# A Greasy Strand Face with Polar Edges: Working Through Binder Variants

A binder for this site has to solve two problems at once. The target offers a strand surface with exposed aromatic rings, which reward close, water-excluding contact. Around them lie polar and charged groups, which lose their water at a cost unless the binder offers them a partner. Each swap below tests that balance.

The target is acetolactate synthase 3 regulatory subunit from Planctomycetota, possibly one domain of it. Proteins of this family help control the synthesis of branched-chain amino acids. Every structure and every binding outcome here is calculated, not measured, so whether any design really binds is unknown.

Target sequence: MKIQQLSVFLENKPGQMAAVFDILGKSSVNIITMSTADTEQFGILRIITPEWEKAKTVLEKGQFVVNLTPVIAIQVPHKPGGLSSILALFQNQGINIEYMYAFPCAHTTEAVLIARFEDPCNVADVINATSDFKILSEADVFKEKKSCEIQS

Starting binder, 70 residues: GPEAVDAAAQQFKDLLDTLDENSPDFLSAAIDKFDQLLAELGSSEDNRDFIRLLRNSGHVKAAEFVRRIT

Folding the sequences together gives this model.
């Protein structure tokens, strides 16, 4: 179960990120979370939003290069040791993470880990075998910005 | 301009065709060349066109590189 991430190419020059958020704001695009990665000459702005289809359209109209990148959202305990536990699980299973970033859930002791895997084939089976971690659907992440609590 | 973008894209495709995909140095060598070509193009418009050209390329390795770095 994967969700769509926007990956926006930024040039290494002032004002690029501000222009992206100005375009998104004018189009009423809600941003759940974001992350950046940079080299010397360019950067990648990674955005999670329920309005990813509209966001892609308006950013491309603004001449930005935009890709859709499938990623996995995982609910993790937001406490000391929570991230090290899931990383240890992945290491023991031989699962390589290309990158990750996280955001907290309001009104809970959980956080959401957004991750891209080199080979996602068995990630769901590994996570579903645990009691502490849960793969989140688009509905869990996108539907509305409220508590990240997952109803059983 | 378009001629510079086409030349950069061809240089990048040629490099990817010479690299051993199984080498531990493959990704770092590809990224170094990609950054070099962006610096040589030097303009926002050309850099964006270069990336779009590689992404939409019929050259499988170039399109895969763009996917891999996002």
């Amino acid at each position: 179960m994967k969700i769509q991430q926007l990956s926006v190419f930024l040039e290494n020059k002032p004002g690029q990120m501000a222009a992206v958020f100005d375009i998104l704001g004018k189009s009423s695009v809600n941003i759940i979370t974001m992350s950046t990665a940079d080299t010397e000459q360019f950067g990648i702005l990674r955005i999670i939003t329920p309005e990813w289809e509209k966001a892609k359209t308006v950013l491309e109209k603004g001449q930005f290069v935009v890709n859709l990148t499938p990623v996995i959202a995982i609910q993790v305990p937001h406490k000391p040791g929570g991230l090290s536990s899931i990383l240890a699980l992945f290491q023991n299973q031989g699962i390589n993470i290309e990158y990750m970033y996280a955001f907290p859930c309001a009104h809970t002791t959980e956080a959401v880990l957004i991750a891209r895997f080199e080979d996602p084939c068995n990630v769901a089976d590994v996570i579903n075998a645990t009691s502490d971690f849960k793969i989140l659907s688009e509905a869990d992440v996108f539907k509305e910005k409220k508590s990240c609590e997952i109803q059983s | 301009g378009p001629e510079a973008v086409d030349a950069a894209a061809q240089q990048f495709k040629d490099l990817l065709d010479t690299l051993d995909e199984n080498s531990p140095d493959f990704l770092s060598a590809a990224i170094d060349k990609f950054d070099q070509l962006l610096a040589e193009l030097g303009s926002s418009e050309d850099n964006r066109d270069f990336i779009r050209l590689l992404r939409n390329s019929g050259h499988v390795k170039a399109a895969e590189f763009v996917r891999r770095i996002t």

On the target, F9 and F42 supply the aromatic surface. Q41, Q63, V65 and N67 lie nearby, with E11, K13, E98 and R116 adding charge. The binder meets them with helices 2, 3 and 4 and its last residue, T70. Each variant is compared with the current lead, the best design so far, which at first is the starting binder.

## 1. D35E/R48L

Does D35E/R48L improve binding to the target?

Prediction: No, it makes binding worse. In the current lead, D35 on helix 2 hydrogen-bonds to the target's T39 and rests against Q41, while R48 on helix 3 lies along F64 and V65. The model finds no reliable placement for the variant, so its new contacts are unknown. One inference is that E35, longer by one carbon, fits less well beside T39, but the pair can't be separated. The lead stays.

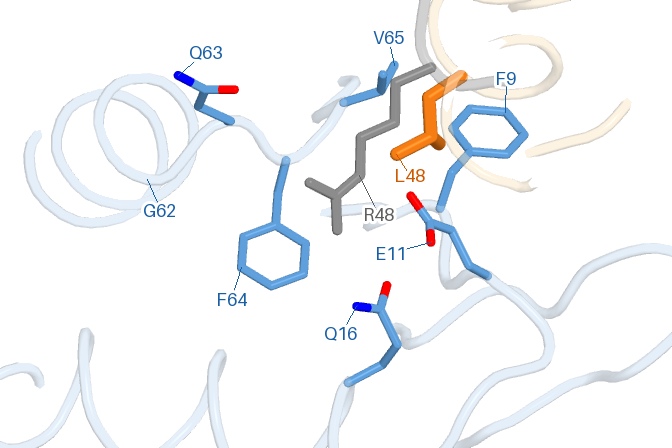
Close-up of R48L, with the old side chain gray, the new one orange and target residues F9, E11, Q16, G62, Q63, F64 and V65 blue. The close-ups each come from a single predicted structure, whose polar contacts are dashed; a bond that most other predictions lack is treated as absent in the text.

## 2. D35S/T70Y

Is there any binding benefit from D35S/T70Y?

Prediction: None; it's a liability, with weaker binding expected. T70 ends the binder in a crowded spot: its backbone hydrogen-bonds to the target's S7 and Y99, and its side chain touches S7, F9 and N67 and hydrogen-bonds to T69. D35 again serves T39 and Q41. The variant has no dependable pose. Tyrosine's bulk may be too much for the space T70 fills, though D35S could share the blame. The lead is unchanged.

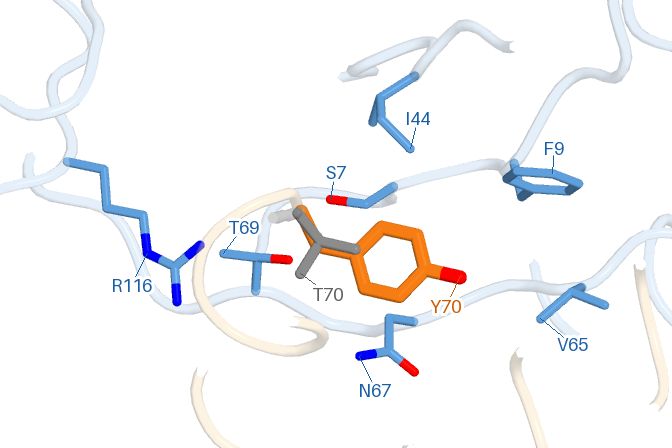
Close-up of T70Y, with target residues S7, F9, I44, V65, N67, T69 and R116.

## 3. F34Y/R52F

Categorise F34Y/R52F: affinity-enhancing, affinity-reducing or affinity-neutral.

Prediction: Strongly affinity-reducing. F34, on helix 2, sits against the target's F42. R52, on helix 3, hydrogen-bonds through its side chain to the backbone of Q63 and also covers V65. Phenylalanine at 52 cannot make that hydrogen bond, and tyrosine at 34 brings a hydroxyl to a greasy contact; either is a plausible cause. No trustworthy pose shows what replaces the old contacts. The lead stays.

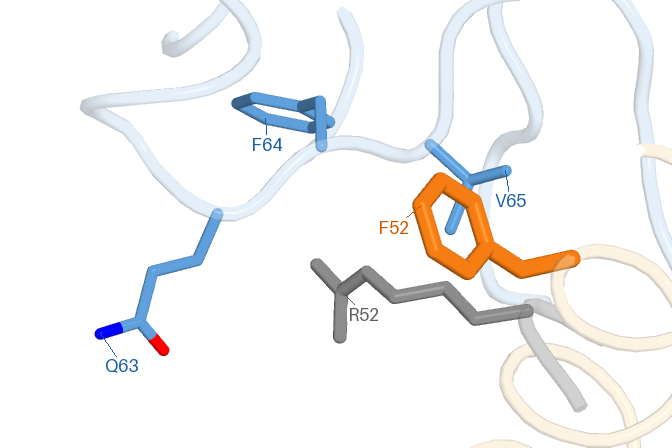
Close-up of R52F, with target residues Q63, F64 and V65.

## 4. F34Y/R55H

Would F34Y/R55H likely compromise the hold of the binder on the target?

Prediction: Yes, likely compromising it. R55, on helix 3, hydrogen-bonds to the backbone of the target's V66 and to N67. Histidine is shorter and may not reach both, while F34Y again alters the contact with F42. With no settled pose and two swaps together, neither can be singled out. The lead is kept.

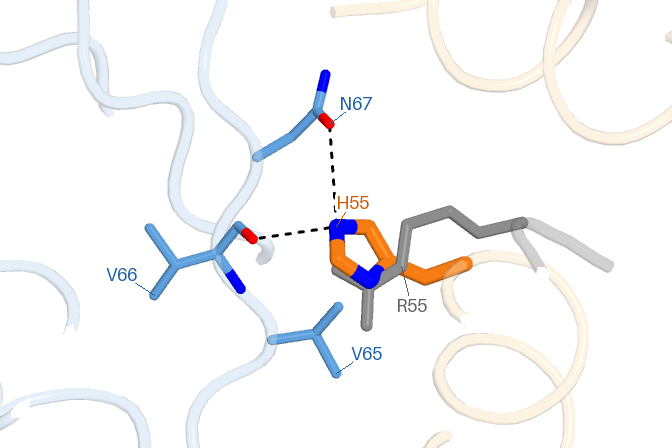
Close-up of R55H, with target residues V65, V66 and N67.

## 5. R67W/I69V

Which direction does binding move with R67W/I69V?

Prediction: Sharply downward. Both positions are on helix 4. I69 fills space against the target's F9 and F42, and R67 makes a backbone hydrogen bond to R116. Valine is smaller than isoleucine, so it may cover the two rings less fully; tryptophan at 67 adds much bulk. The variant's own pose is too uncertain to show which matters more. The lead stays.

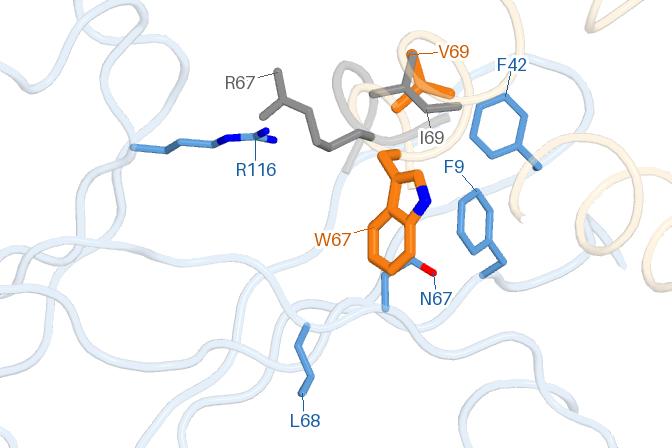
Close-up of R67W and I69V, with the variant laid onto the earlier design's pose and target residues F9, F42, N67, L68 and R116.

## 6. R55L/I69W

I am working through a panel of designs and would really appreciate your view: does R55L/I69W make the binder stick better to the target?

Prediction: Yes, it improves binding by a large margin. L55 gives up R55's hydrogen bonds to V66 and N67 but still rests on N67. W69 keeps contact with F42, loses F9 and gains a backbone hydrogen bond to R46. Nearby, the binder's E45 forms a salt bridge with K13, while D35 lets go of T39 and Q41. Leucine needs no polar partner, which may help at 55, but the gain belongs to the pair. Both swaps carry forward into the new lead.

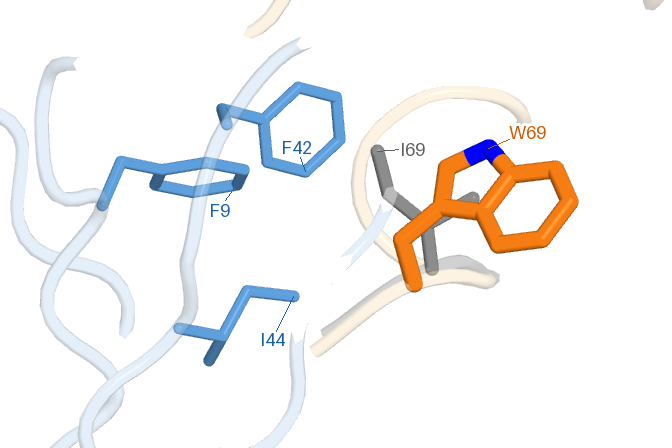
Close-up of I69W, with target residues F9, F42 and I44.

## 7. R52A/L55I

Does R52A/L55I improve binding to the target?

Prediction: No, it makes binding far worse. R52 still hydrogen-bonds to the backbone of Q63 and covers V65; alanine is too short to do either job as well. L55 touches N67, and isoleucine has the same size but a different, branched shape. No confident placement exists for the variant, so the loss of R52's reach is only a likely reason. The lead stays.

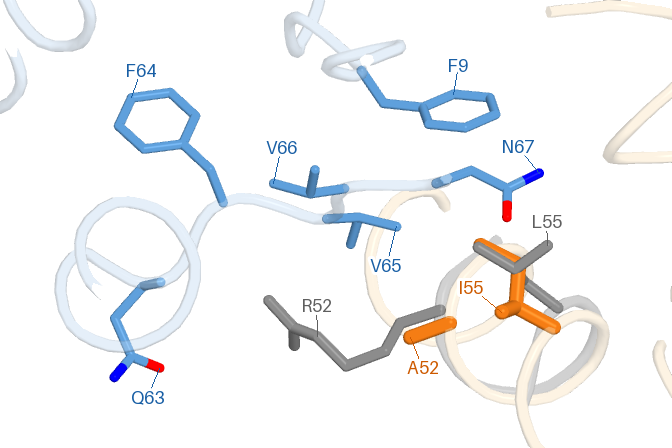
Close-up of R52A and L55I, with target residues F9, Q63, F64, V65, V66 and N67.

## 8. I51Y/T70Q

Is there any binding benefit from I51Y/T70Q?

Prediction: None; it's a serious liability. I51, on helix 3, lies against the target's F9 and F42. Y51 keeps F9, loses F42 and reaches I44 and V65. At the end of the chain, Q70 loses T70's contact with F9, its backbone hydrogen bond to R46 and its hydrogen bond to T69. The whole pose shifts, and E45 loses its salt bridge with K13. Larger side chains at both positions may force that shift. The lead is unchanged.

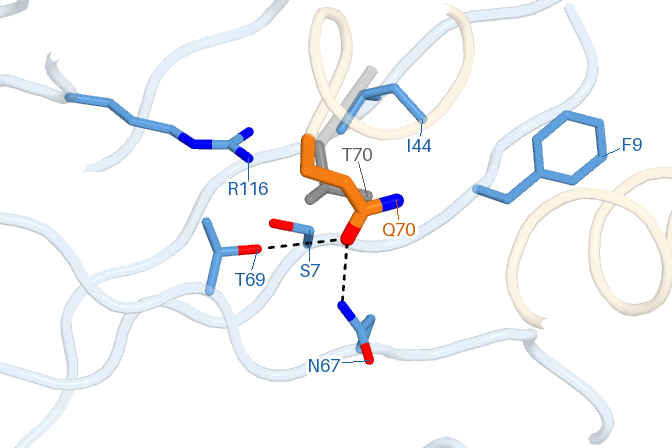
Close-up of T70Q, with target residues S7, F9, I44, N67, T69 and R116.

## 9. L38I/R68H

Categorise L38I/R68H: affinity-enhancing, affinity-reducing or affinity-neutral.

Prediction: Roughly affinity-neutral. I38, on helix 2, touches the target's Q41 just as L38 does. H68, on helix 4, keeps the backbone hydrogen bond to R116, which does not depend on the side chain. E45's salt bridge with K13 disappears, yet the predicted binding hardly moves. Similar size and greasiness at 38 fit that result. The lead stays without these swaps.

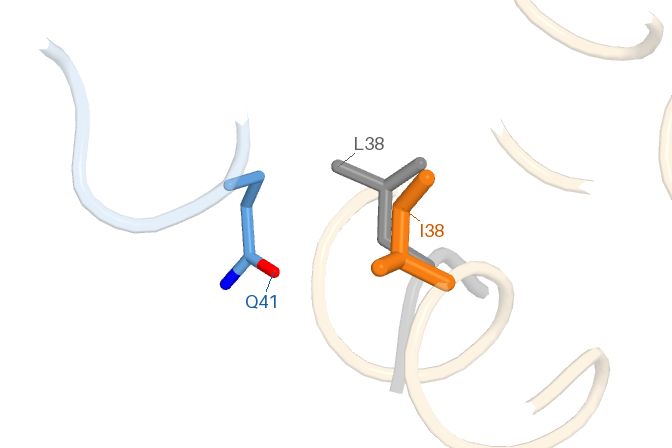
Close-up of L38I, with target residue Q41.

## 10. R48L/R68S

Would R48L/R68S likely compromise the hold of the binder on the target?

Prediction: Yes, severely. In this lead R48 forms a salt bridge with the target's E11. L48 touches F9, L10 and E11 instead, so it gains greasy contact but leaves that negative charge without its partner, a likely cost. S68 also all but loses the backbone hydrogen bond to R116. The two effects come together. The lead stays.

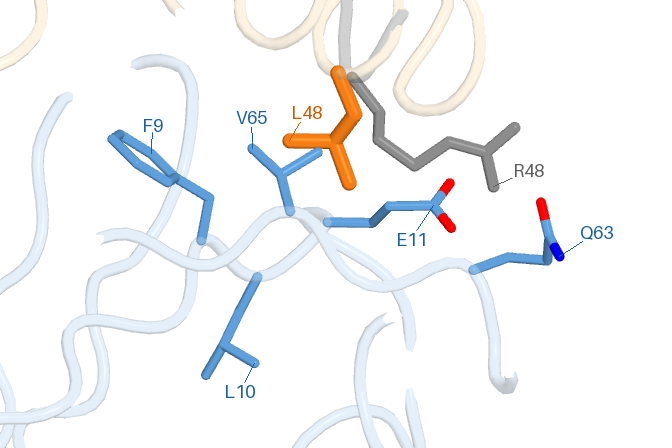
Close-up of R48L, with target residues F9, L10, E11, Q63 and V65.

## 11. R52D/T70K

Which direction does binding move with R52D/T70K?

Prediction: Steeply downward. D52 reverses the charge of R52 and is much shorter, so it is poorly suited to covering V65. K70 puts a long, charged chain where compact T70 touches S7, F9 and N67. Either could do the damage, and the variant's pose is too uncertain to decide. The lead is kept.

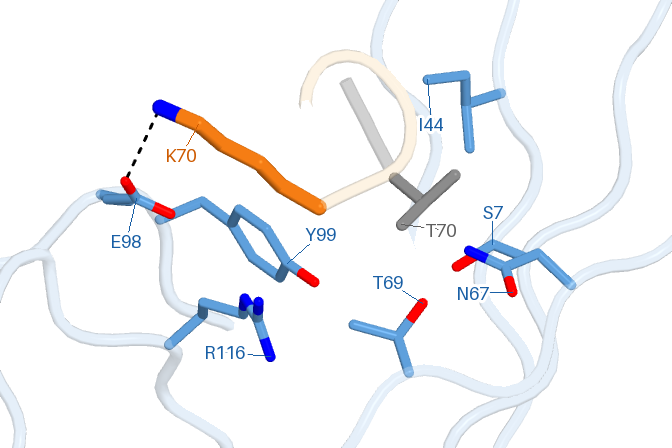
Close-up of T70K, with target residues S7, I44, N67, T69, E98, Y99 and R116.

## 12. A39K/W69I

I would value your view on another variant in the panel: does A39K/W69I make the binder stick better to the target?

Prediction: Yes, it improves binding plainly. A39, on helix 2, has no steady contact in the lead, whereas K39 lies along the target's Q41. I69 touches both F9 and F42 and keeps the backbone hydrogen bond to R46. D35 also regains T39 and Q41, while E45 loses K13. Lysine's longer chain can cover more of Q41, a plausible help, but the swaps share the credit. Both carry forward, returning position 69 to its original isoleucine.

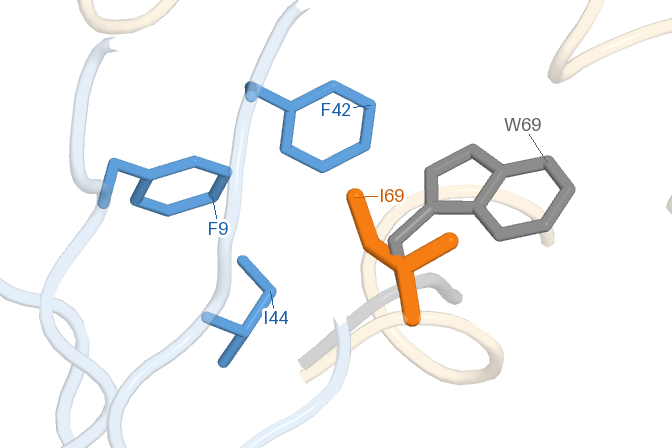
Close-up of W69I, with target residues F9, F42 and I44.

## 13. D35S/R52L

Does D35S/R52L improve binding to the target?

Prediction: Yes, plainly. S35 still touches Q41 but drops the hydrogen bond to T39. L52 still covers V65 but gives up the one to the backbone of Q63. R48's salt bridge with E11 goes too. The contact changes alone don't explain a gain; perhaps greasy L52 simply suits V65 better. Both swaps carry forward into the new lead.

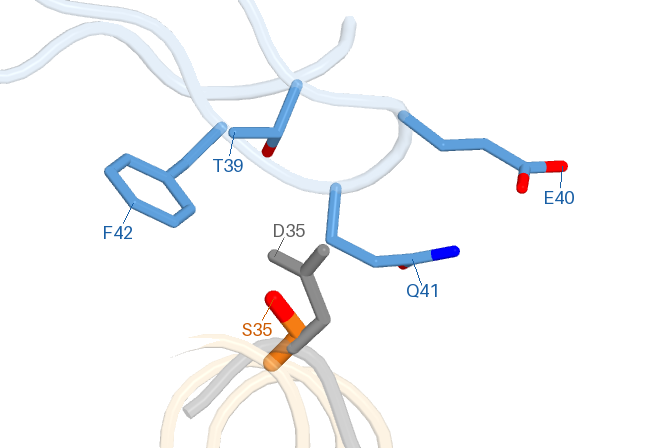
Close-up of D35S, with target residues T39, E40, Q41 and F42.

## 14. I31V/V66F

Is there any binding benefit from I31V/V66F?

Prediction: No real benefit, no real harm. On helix 2, both I31 and V31 only graze T39 and F42, so little is at stake there. On helix 4, V66 has a marginal contact with N67, while F66 reaches F9. That added aromatic contact brings no predicted gain, and the contacts don't say why. The lead stays.

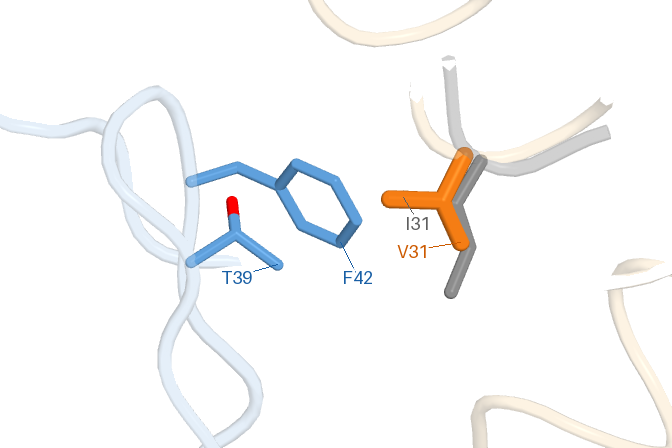
Close-up of I31V, with target residues T39 and F42.

## 15. S35H/I51Y

Categorise S35H/I51Y: affinity-enhancing, affinity-reducing or affinity-neutral.

Prediction: Strongly affinity-reducing. S35 is a small side chain against Q41, and I51 sits on F9 and V65. Both replacements are bulkier, which may crowd the interface, and tyrosine adds a polar hydroxyl. No reliable pose emerges, so neither swap can be blamed alone. The lead is unchanged.

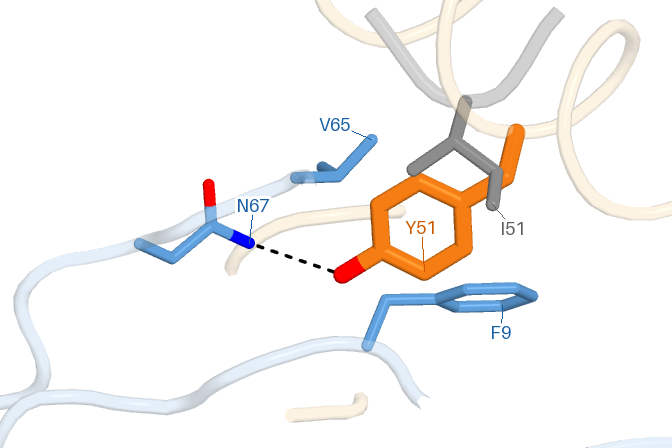
Close-up of I51Y, with target residues F9, V65 and N67.

## 16. F34L/I51Y

Would F34L/I51Y likely compromise the hold of the binder on the target?

Prediction: Yes, severely. Yet L34 still touches F42, and Y51 still touches F9 and V65. Contacts even appear elsewhere, from I31 to T39 and from L55 to V65. The contact record therefore doesn't account for the drop. Losing the aromatic ring at 34 is one possible cause. The lead stays.

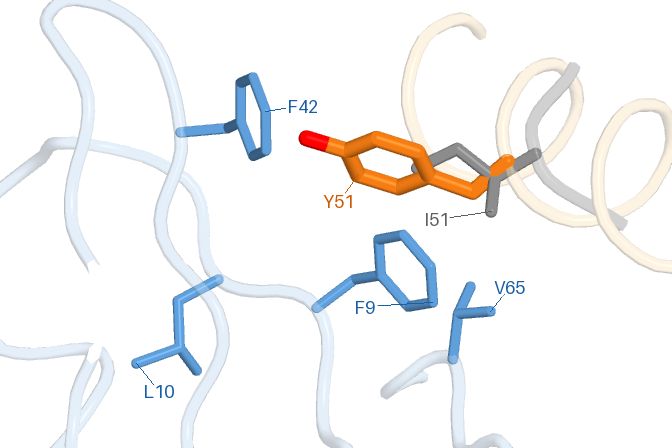
Close-up of I51Y, with target residues F9, L10, F42 and V65.

## What this target wants from a binder

The best design overall is the lead from variant 13. It differs from the starting binder by D35S, A39K, R52L and R55L, and is predicted to bind far better.

Final binder: GPEAVDAAAQQFKDLLDTLDENSPDFLSAAIDKFSQLLKELGSSEDNRDFILLLLNSGHVKAAEFVRRIT

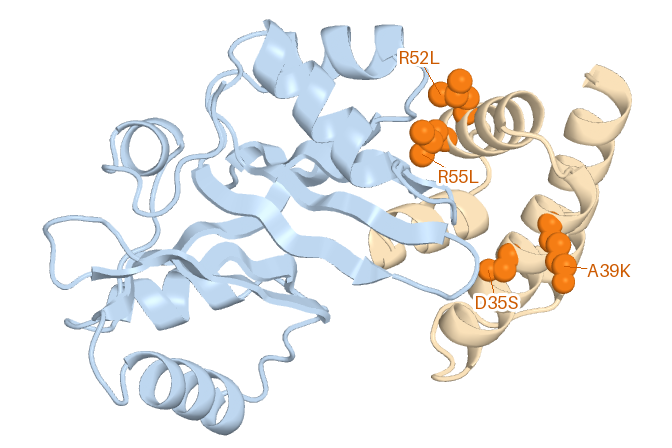
The whole final complex, with the target pale blue, the binder pale orange and the side chains that differ from the start as orange spheres.

The predictions favor a greasy core facing F9, F42 and V65. F34, I51 and I69 form much of it. Replacing F34 with tyrosine or leucine, or I51 with tyrosine, always accompanies a loss, though always beside another swap. At 69, isoleucine is in the best design; tryptophan also appears in an improved variant, while valine appears only in a poor one.

On helix 3, leucine is favored at 52 and 55. Phenylalanine, alanine and aspartate at 52, and histidine and isoleucine at 55, all come with losses. Position 48 favors arginine, which in the final model hydrogen-bonds to Q63 and covers V65; leucine there fails in both pairings.

Around the edges, small or long polar side chains have their places. S35 and K39 both lie against Q41, but serine at 35 appears in one losing pair as well as the winning one. R67 and R68 form modelled salt bridges with E98. T70 should stay compact: tyrosine, glutamine and lysine all accompany losses. Positions 31 and 38 seem to tolerate similar greasy side chains.

What the predictions advise against is bulk at the chain's end, polar groups added to the greasy core, and trading away R48 for more greasy contact. Because every variant pairs two swaps, each of these lessons is a lean, not a proof.